Editing a nanobody against a bacterial AAA+ ATPase domain

The target is a bacterial AAA+ ATPase domain-containing protein.

Target sequence: MQGGLSKIMTTLSELWKSFHLLSDPQALSEQEKTFLLRLLSDEARLREQKRIEHLMRMSGIKRVKRLSDFDWTFNPKIPRDKIMEFVHTQWLKQPSNLVLIGPAGVGKTHLANALCYEAILQGHQTIFLSLFDLTAKLTKSKNLYSLIDYYAKIPILCLDELGYVVPTKEQADWIFQIFSKRTEVTTTLVTTNLVPSNWGKIFDTVTASAILDRLSMNGKFITFEGRSYRSKK

Starting nanobody, numbered sequentially along the chain: QVQLVESGGGLVQAGGSLRLSCGASGTVFGIKQNGWYRQASGKQRELVASITSGGFTNYADSVKGRFTISRDNAKNTVYLQMNSLKPEDTAVYYCKASVRIGGRYYEYWGQGTQVTVSS

A model of the two together, with the target as the first chain:
Amino acid sequence: MQGGLSKIMTTLSELWKSFHLLSDPQALSEQEKTFLLRLLSDEARLREQKRIEHLMRMSGIKRVKRLSDFDWTFNPKIPRDKIMEFVHTQWLKQPSNLVLIGPAGVGKTHLANALCYEAILQGHQTIFLSLFDLTAKLTKSKNLYSLIDYYAKIPILCLDELGYVVPTKEQADWIFQIFSKRTEVTTTLVTTNLVPSNWGKIFDTVTASAILDRLSMNGKFITFEGRSYRSKK
Amino acid sequence: QVQLVESGGGLVQAGGSLRLSCGASGTVFGIKQNGWYRQASGKQRELVASITSGGFTNYADSVKGRFTISRDNAKNTVYLQMNSLKPEDTAVYYCKASVRIGGRYYEYWGQGTQVTVSS
């Protein structure tokens, strides 16, 4: 079986490529290969660590919420297995959307924050911001369509608190452009207090339907039920 | 020189336990995910358990509650604790690491270790 042994030389070769070294590592002695593998591996590790720190600084996440701190027993109807599968399979293979729906205080933003943090640890550029902050940035932008394109291309975009403010018609059209450009290309996470049937109240009915259609194409909608809200049933 | 090495396999009675270990020899860095896969004779290789660098775990339905994946980052070692073993768990178990080098992901596999559960 050649799998493990063939990977040893590939690893040094890939490090050589990642540092843009032009010489042929096969010309090195075994002693030189061993030394350089150790040195370049340490340097690559440090560079990856710095990159993760940079992704965190750019993400907009102010306080990290960890998934290990999430109390799954408080909301037992949350489909933990589907969320864990999303983290492990969707981000490594293909874009997939996630919409977390429920009342305030049931853990939607904590979970979204934790998922964004995991995405960053996996090396994905991630932006976490409220819909209010997104519309404010777009409204104040001196180069609106470049900013729309920027948000359209972010590998993981989390829009927190959809439904807390009502965008103008123009702002709703900008949001739709972002969602449309992201369809099947990048991953969008949304937290909201609005069930899908009520999205027409903050976007017009046609725009809401178009946004929901885009999000549902390789996406999951997960409803959170509050303890105090659901304990009355 | 850099390889994943599984250990801890063997023959065990049904209801018993085994602990598989997967260590890396040489210089391995940037591991983003580790996994255990298994392949029974005549079947396709299937995921058993995985763990991310942030500690998120995932398990196949057939092993939930019986198997636990864990990772010692200081030793670059991943473990699979297998309890309440069944004859259906008999397979070759493979360790996998997903590694990020220069912005690209690479997968490394071990050679496998046999687990046989007798009834």
């Amino acid at each position: 079986m050649q799998g493990g042994l063939s990977k040893i030389m590939t690893t040094l070769s890939e490090l050589w490529k990642s540092f843009h070294l032009l010489s042929d590592p096969q010309a090195l002695s075994e002693q030189e290969k061993t030394f350089l593998l150790r040195l370049l591996s340490d340097e690559a590790r440090l560079r990856e660590q710095k990159r993760i720190e940079h992704l965190m600084r750019m993400s907009g996440i102010k306080r990290v919420k960890r998934l290990s701190d999430f109390d799954w027993t408080f909301n037992p109807k949350i489909p933990r297995d589907k969320i864990m599968e999303f983290v492990h399979t969707q981000w490594l293979k293909q874009p997939s959307n996630l919409v977390l729906i429920g009342p305030a205080g049931v853990g939607k933003t904590h979970l979204a924050n934790a998922l964004c943090y995991e995405a960053i640890l996996q090396g994905h550029q991630t932006i976490f911001l409220s819909l209010f902050d997104l519309t404010a940035k777009l409204t104040k932008s001196k180069n609106l369509y470049s900013l729309i394109d920027y948000y359209a291309k972010i590998p993981i975009l989390c829009l927190d608190e959809l439904g807390y403010v009502v965008p103008t018609k123009e702002q709703a059209d900008w949001i739709f452009q972002i969602f449309s450009k992201r369809t099947e290309v990048t991953t969008t996470l949304v937290t909201t207090n609005l069930v899908p049937s009520n999205w027409g109240k903050i976007f017009d009915t046609v725009t809401a339907s178009a946004i929901l259609d885009r999000l549902s194409m390789n996406g999951k909608f997960i409803t959170f039920e509050g303890r105090s809200y659901r304990s009355k049933k | 020189q850099v390889q994943l090495v599984e250990s801890g396999g063997g023959l065990v009675q049904a209801g018993g336990s085994l602990r598989l270990s997967c260590g890396a020899s040489g210089t391995v860095f940037g591991i983003k995910q580790n996994g255990w896969y298994r392949q029974a004779s005549g079947k396709q290789r299937e995921l058993v358990a995985s763990i991310t660098s942030g500690g998120f775990t995932n398990y196949a339905d057939s092993v939930k509650g019986r198997f636990t994946i864990s990772r010692d980052n200081a030793k670059n070692t991943v473990y699979l604790q297998m309890n309440s073993l069944k004859p259906e768990d008999t397979a070759v178990y493979y360790c996998k690491a997903s590694v990020r080098i220069g912005g690209r992901y690479y997968e490394y596999w071990g050679q496998g270790t046999q687990v046989t559960v007798s009834s």

Every structure and outcome here is a computed prediction, with no laboratory measurement behind it.

Would editing the binder's Ser50 to Asp and Ile101 to Arg weaken binding relative to the starting design, our first reference?

Prediction: No, it binds about as well, and the reference stays. Ser50 in CDR2 grazes target His88, and Ile101 in CDR3 rests against target Glu14. The edited binder cannot be placed reliably, so its contacts are unknown.

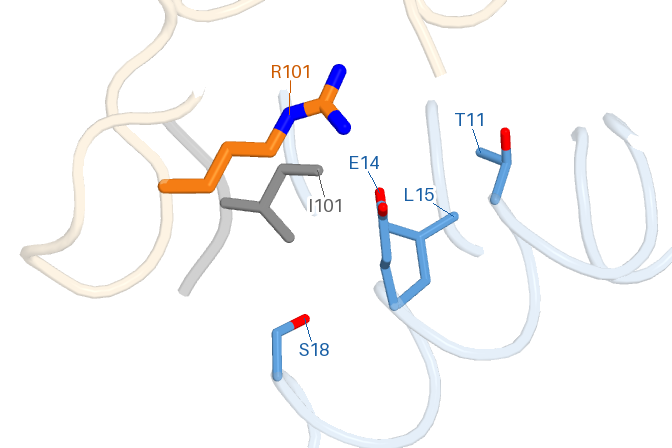
Binder Ile101 to Arg, with the old side chain gray, the new one orange, and target Thr11, Glu14, Leu15 and Ser18 blue. Throughout, dashed lines are the polar contacts of just the one model drawn; some don't hold up in repeat predictions, and the text doesn't count them.

Should Gly54 to Arg and Tyr108 to Glu go into the binder?

Prediction: They are optional, as binding seems unaffected, and neither is kept. Gly54 in CDR2 brushes target Glu118 and Leu121, while Tyr108 in CDR3 has no lasting contact. The new pose is too uncertain to interpret.

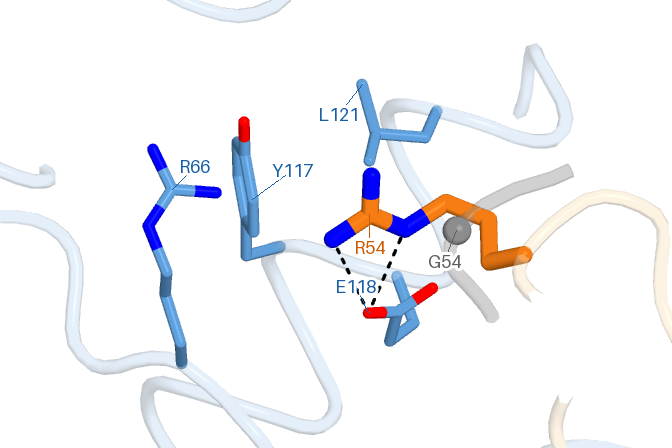
Binder Gly54 to Arg, with target Arg66, Tyr117, Glu118 and Leu121.

In what direction, if any, would Asn58 to Leu and Tyr108 to Trp move binding?

Prediction: Sharply upward, and this design becomes the reference. In CDR2, Asn58 lies against target His88, whereas leucine also reaches target Met84 and Glu85. Binder Trp108 only skims target Thr11. Elsewhere, binder Ser53 gains contacts with target Glu118 and Leu121. A nonpolar side chain covering more of the target helix plausibly helps, but the edits arrive together, so neither earns sole credit.

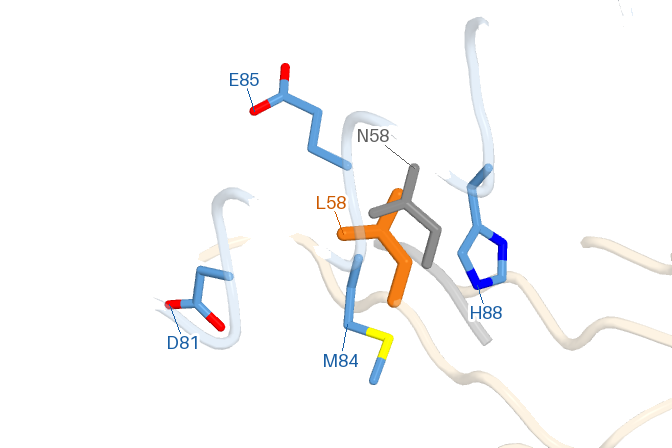
Binder Asn58 to Leu, with target Asp81, Met84, Glu85 and His88.

Should we worry about binding with Thr52 to His, Arg100 to Leu and Tyr105 to Ser?

Prediction: Yes, it worsens greatly, and the edits are dropped. In the reference, CDR2's Thr52 touches target His88 and hydrogen-bonds to target Glu118. In CDR3, Arg100 bonds to the backbone of target Gln122 and Gly123, and Tyr105 to target Gln122 and His124. The edits may break this polar network, though no dependable pose emerges to confirm it.

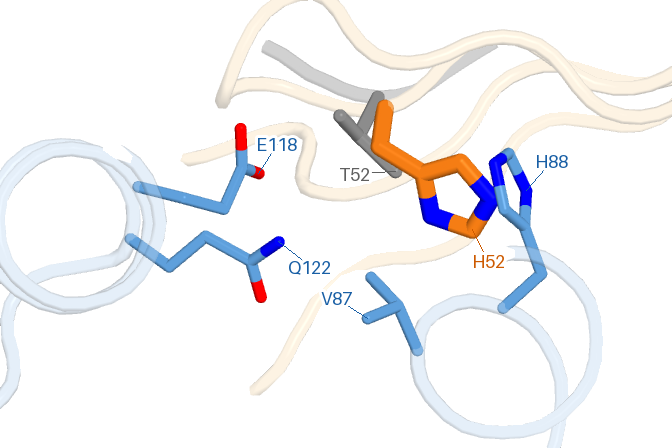
Binder Thr52 to His, overlaid on the reference pose, with target Val87, His88, Glu118 and Gln122.

Would a design with Gly30 to Ala and Arg100 to Phe bind less well than the reference?

Prediction: Yes, far less well, so the reference stands. Position 30 in CDR1 loses a faint contact with target Glu48. Binder Phe100 merely grazes target Glu48 and Gly123, and its ring cannot donate arginine's hydrogen bonds to the target loop. That may explain the fall, although binder Thr27 and Phe29 also lose some packing.

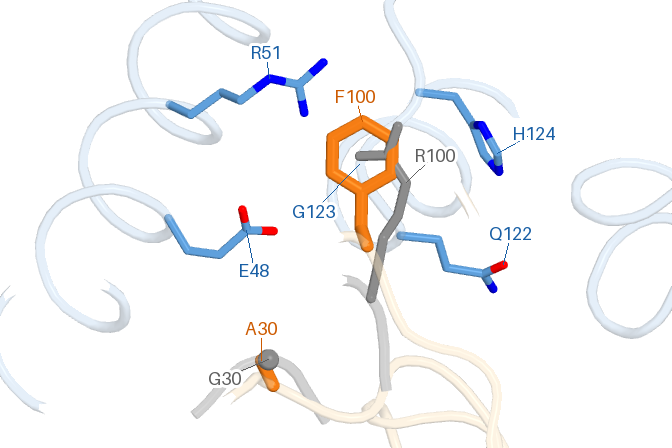
Binder Arg100 to Phe and Gly30 to Ala, with target Glu48, Gln122, Gly123 and His124.

Should Ser53 to Ile, Tyr106 to Val and Trp108 to Tyr go into affinity maturation?

Prediction: Yes, they seem to boost binding, and this is the new reference. Ile53 in CDR2 stays against target Leu121, a natural nonpolar partner, but loses a backbone hydrogen bond to target Glu118. In CDR3, Val106 gives up tyrosine's hydrogen bond to target Glu14, which now forms a salt bridge with binder Arg104. The restored Tyr108 meets target Lys7 and hydrogen-bonds to target Thr11. Any of the three edits could contribute.

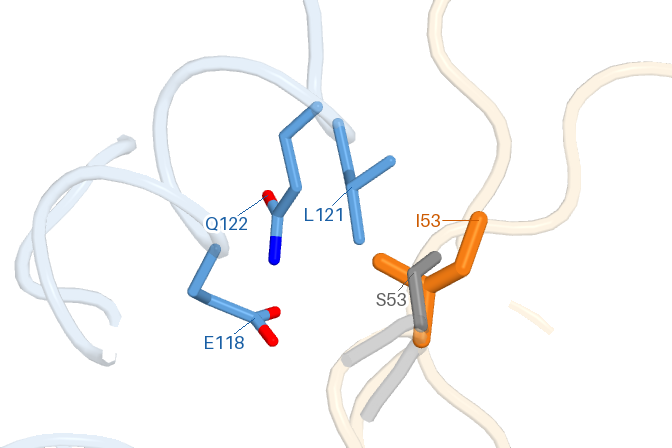
Binder Ser53 to Ile, with target Glu118, Leu121 and Gln122.

Which way, if any, would Thr27 to Ser, Ile53 to Pro and Gly102 to Glu shift binding?

Prediction: Downward, so none is kept. Thr27 in CDR1 sits against target Arg38 and hydrogen-bonds to target Ser41; serine keeps neither contact. Binder Pro53 still meets target Leu121. Binder Glu102 settles against target Ser18, but the salt bridge to target Glu14 disappears, perhaps disturbed by the added negative charge.

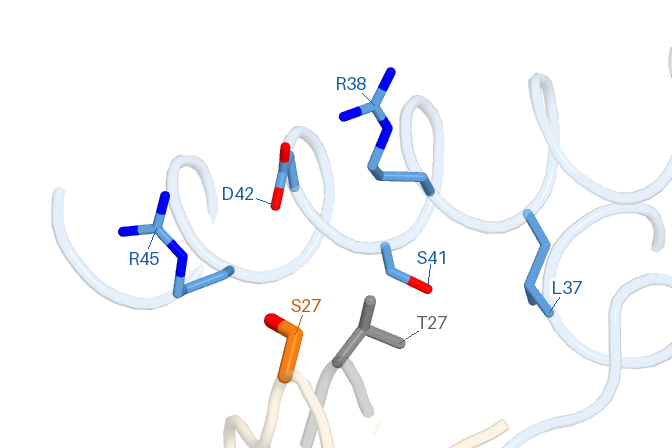
Binder Thr27 to Ser, with target Arg38, Ser41, Asp42 and Arg45.

Is there reason to worry about Lys32 to Arg and Gly54 to Ala?

Prediction: Yes, binding worsens greatly, and the reference holds. Arg32 in CDR1 preserves the salt bridge to target Glu48 but loses lysine's hydrogen bond to the backbone of target Leu121. Binder Ala54 keeps its backbone bond to target Glu118 and adds packing there. The lost bond or crowding at position 54 could be responsible.

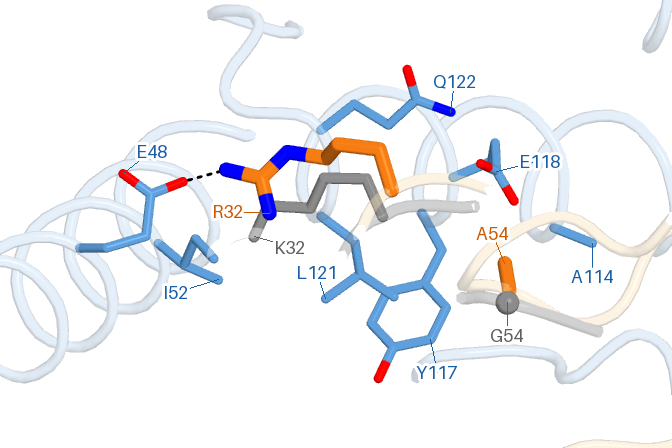
Binder Lys32 to Arg and Gly54 to Ala, with target Glu48, Glu118, Leu121 and Gln122.

Would Thr52 to Val, Leu58 to Phe and Tyr108 to Ser weaken binding?

Prediction: No, it stays about the same, and the reference is unchanged. Binder Val52, shaped much like threonine, still fits against target His88 and Glu118 without the hydrogen bond. Binder Phe58 covers target Met84, Glu85 and His88, of which this reference's leucine meets only His88. Binder Ser108 lets go of target Lys7 and Thr11. Gains and losses may cancel, or each may be minor.

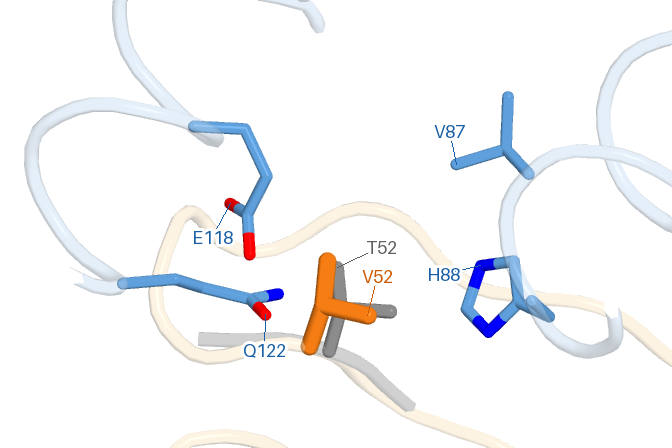
Binder Thr52 to Val, with target Val87, His88, Glu118 and Gln122.

Should Tyr105 to Arg be carried forward?

Prediction: No, it seems to undermine binding. The tyrosine lies against target Lys93 and hydrogen-bonds to target Gln122 and His124, while arginine scarcely reaches Gln122. This lone edit suggests that a ring tipped with a hydroxyl suits the site better than a flexible positive chain near a target lysine.

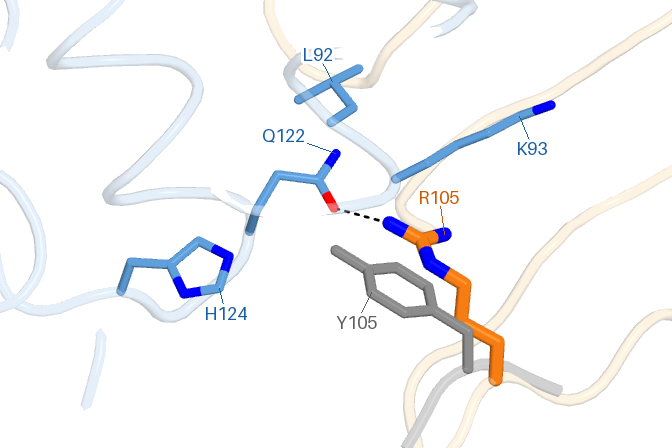
Binder Tyr105 to Arg, with target Leu92, Lys93, Gln122 and His124.

In what direction, if any, would Thr52 to Asn and Ser98 to Gly take binding?

Prediction: Steeply downward, and both are dropped. Binder Asn52 keeps a hydrogen bond to target Glu118 but leaves target His88. Since the design with valine holds up, shape may matter more here than the bond. Position 98 in CDR3 has no stable target contact either way, but glycine could loosen that loop, where Tyr105 loses its bond to target Gln122.

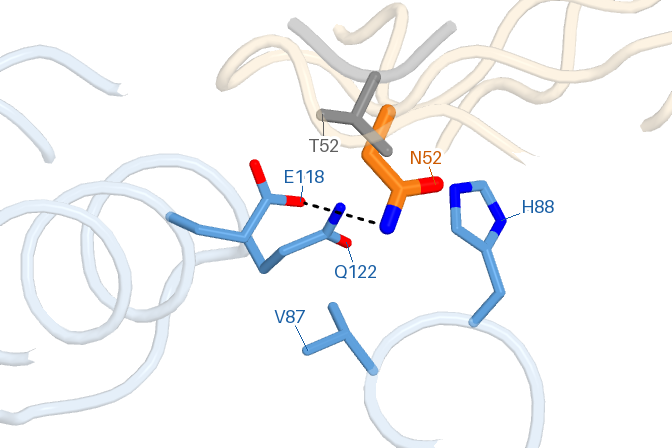
Binder Thr52 to Asn, with target Val87, His88, Glu118 and Gln122.

Should we worry about binding with Glu107 to Asp?

Prediction: No, it should improve, and this design becomes the reference. The edit shortens a CDR3 side chain while keeping its charge. Position 107 loses its backbone hydrogen bond to target Lys7, and binder Leu58 regains contact with target Glu85. These contacts do not readily explain the gain.

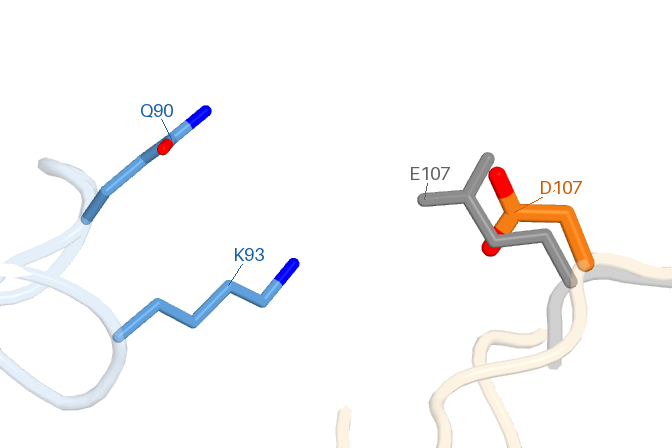
Binder Glu107 to Asp, with target Gln90 and Lys93.

Would a design with Gly54 to Asn bind less well than the reference?

Prediction: Yes, far less well, so glycine stays. Binder Asn54 retains the backbone bond to target Glu118, adds a hydrogen bond to the backbone of target Ala114, and presses against target Tyr117 and Glu118. Binder Val106 loses its packing against target Glu14. The added contacts do not account for the fall. A side chain here may strain CDR2, which would fit the alanine design too; arginine's neutral showing comes from a weaker reference and an uncertain pose.

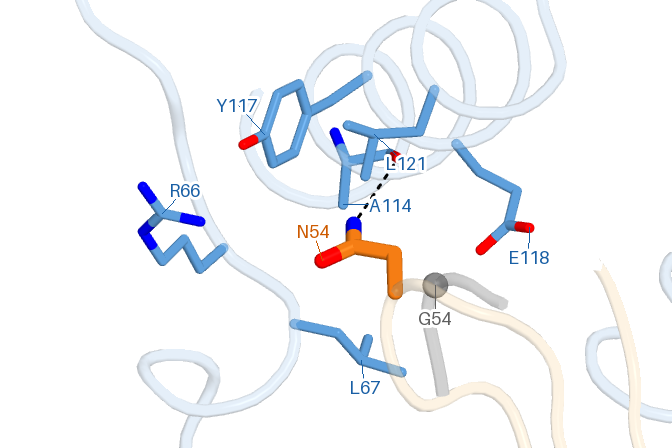
Binder Gly54 to Asn, with target Ala114, Tyr117, Glu118 and Leu121.

Should Ile53 to Leu, Phe56 to Val and Tyr105 to Ile go into the binder?

Prediction: No, they seem to undermine binding severely. Phe56 in CDR2 fills a largely nonpolar patch, and the smaller valine loses target Val87, Ala114 and Leu115 while keeping target Leu67, Met84 and Glu118. Binder Leu53 only brushes target Leu121, and binder Ile105 holds none of tyrosine's contacts. All three losses could matter.

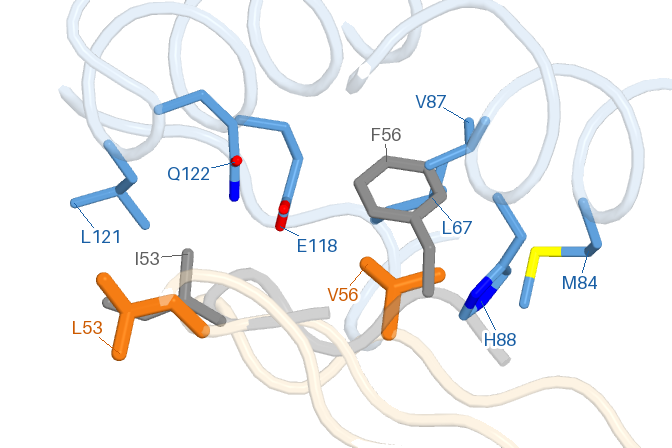
Binder Phe56 to Val and Ile53 to Leu, with target Leu67, Met84, Val87, Glu118 and Leu121.

The best design overall carries Ser53 to Ile, Asn58 to Leu, Tyr106 to Val and Glu107 to Asp. It is predicted to bind far better than the start, with a confidently modelled interface.

Final sequence: QVQLVESGGGLVQAGGSLRLSCGASGTVFGIKQNGWYRQASGKQRELVASITIGGFTLYADSVKGRFTISRDNAKNTVYLQMNSLKPEDTAVYYCKASVRIGGRYVDYWGQGTQVTVSS

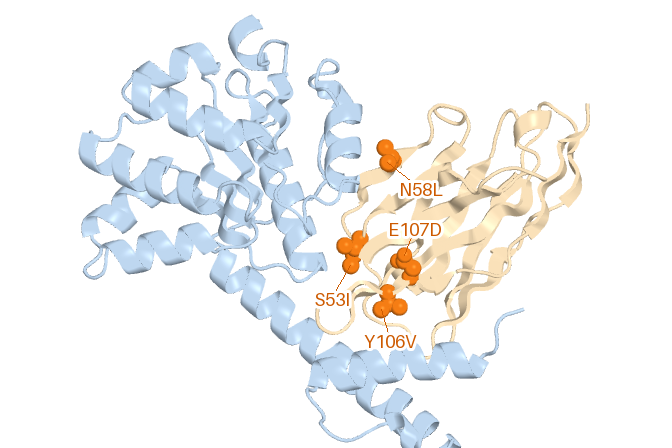
The final complex, with the target pale blue, the binder pale orange and side chains that differ from the start as orange spheres.

The predictions favor a binder whose CDR2 fits closely against the target helices bearing His88 and Glu118. That means a compact branched residue at 52, isoleucine at 53, glycine at 54, phenylalanine at 56 and a sizeable nonpolar residue at 58. In CDR1, they favor keeping Thr27 and Phe29 against target Ser41 and its surroundings, and Lys32 paired with target Glu48. In CDR3, they favor Arg100 and Tyr105 hydrogen-bonding to the target stretch from Gln122 to His124, along with Val106 and Asp107, while position 108 appears more tolerant.

Only the preferences at binder positions 54, 105 and 107 rest on single edits; the others are inferred from grouped edits or contacts alone. The predictions argue against adding a side chain at 54, shrinking Phe56, or removing the hydrogen-bonding groups at 100 and 105, and against judging an edit by its new contacts alone.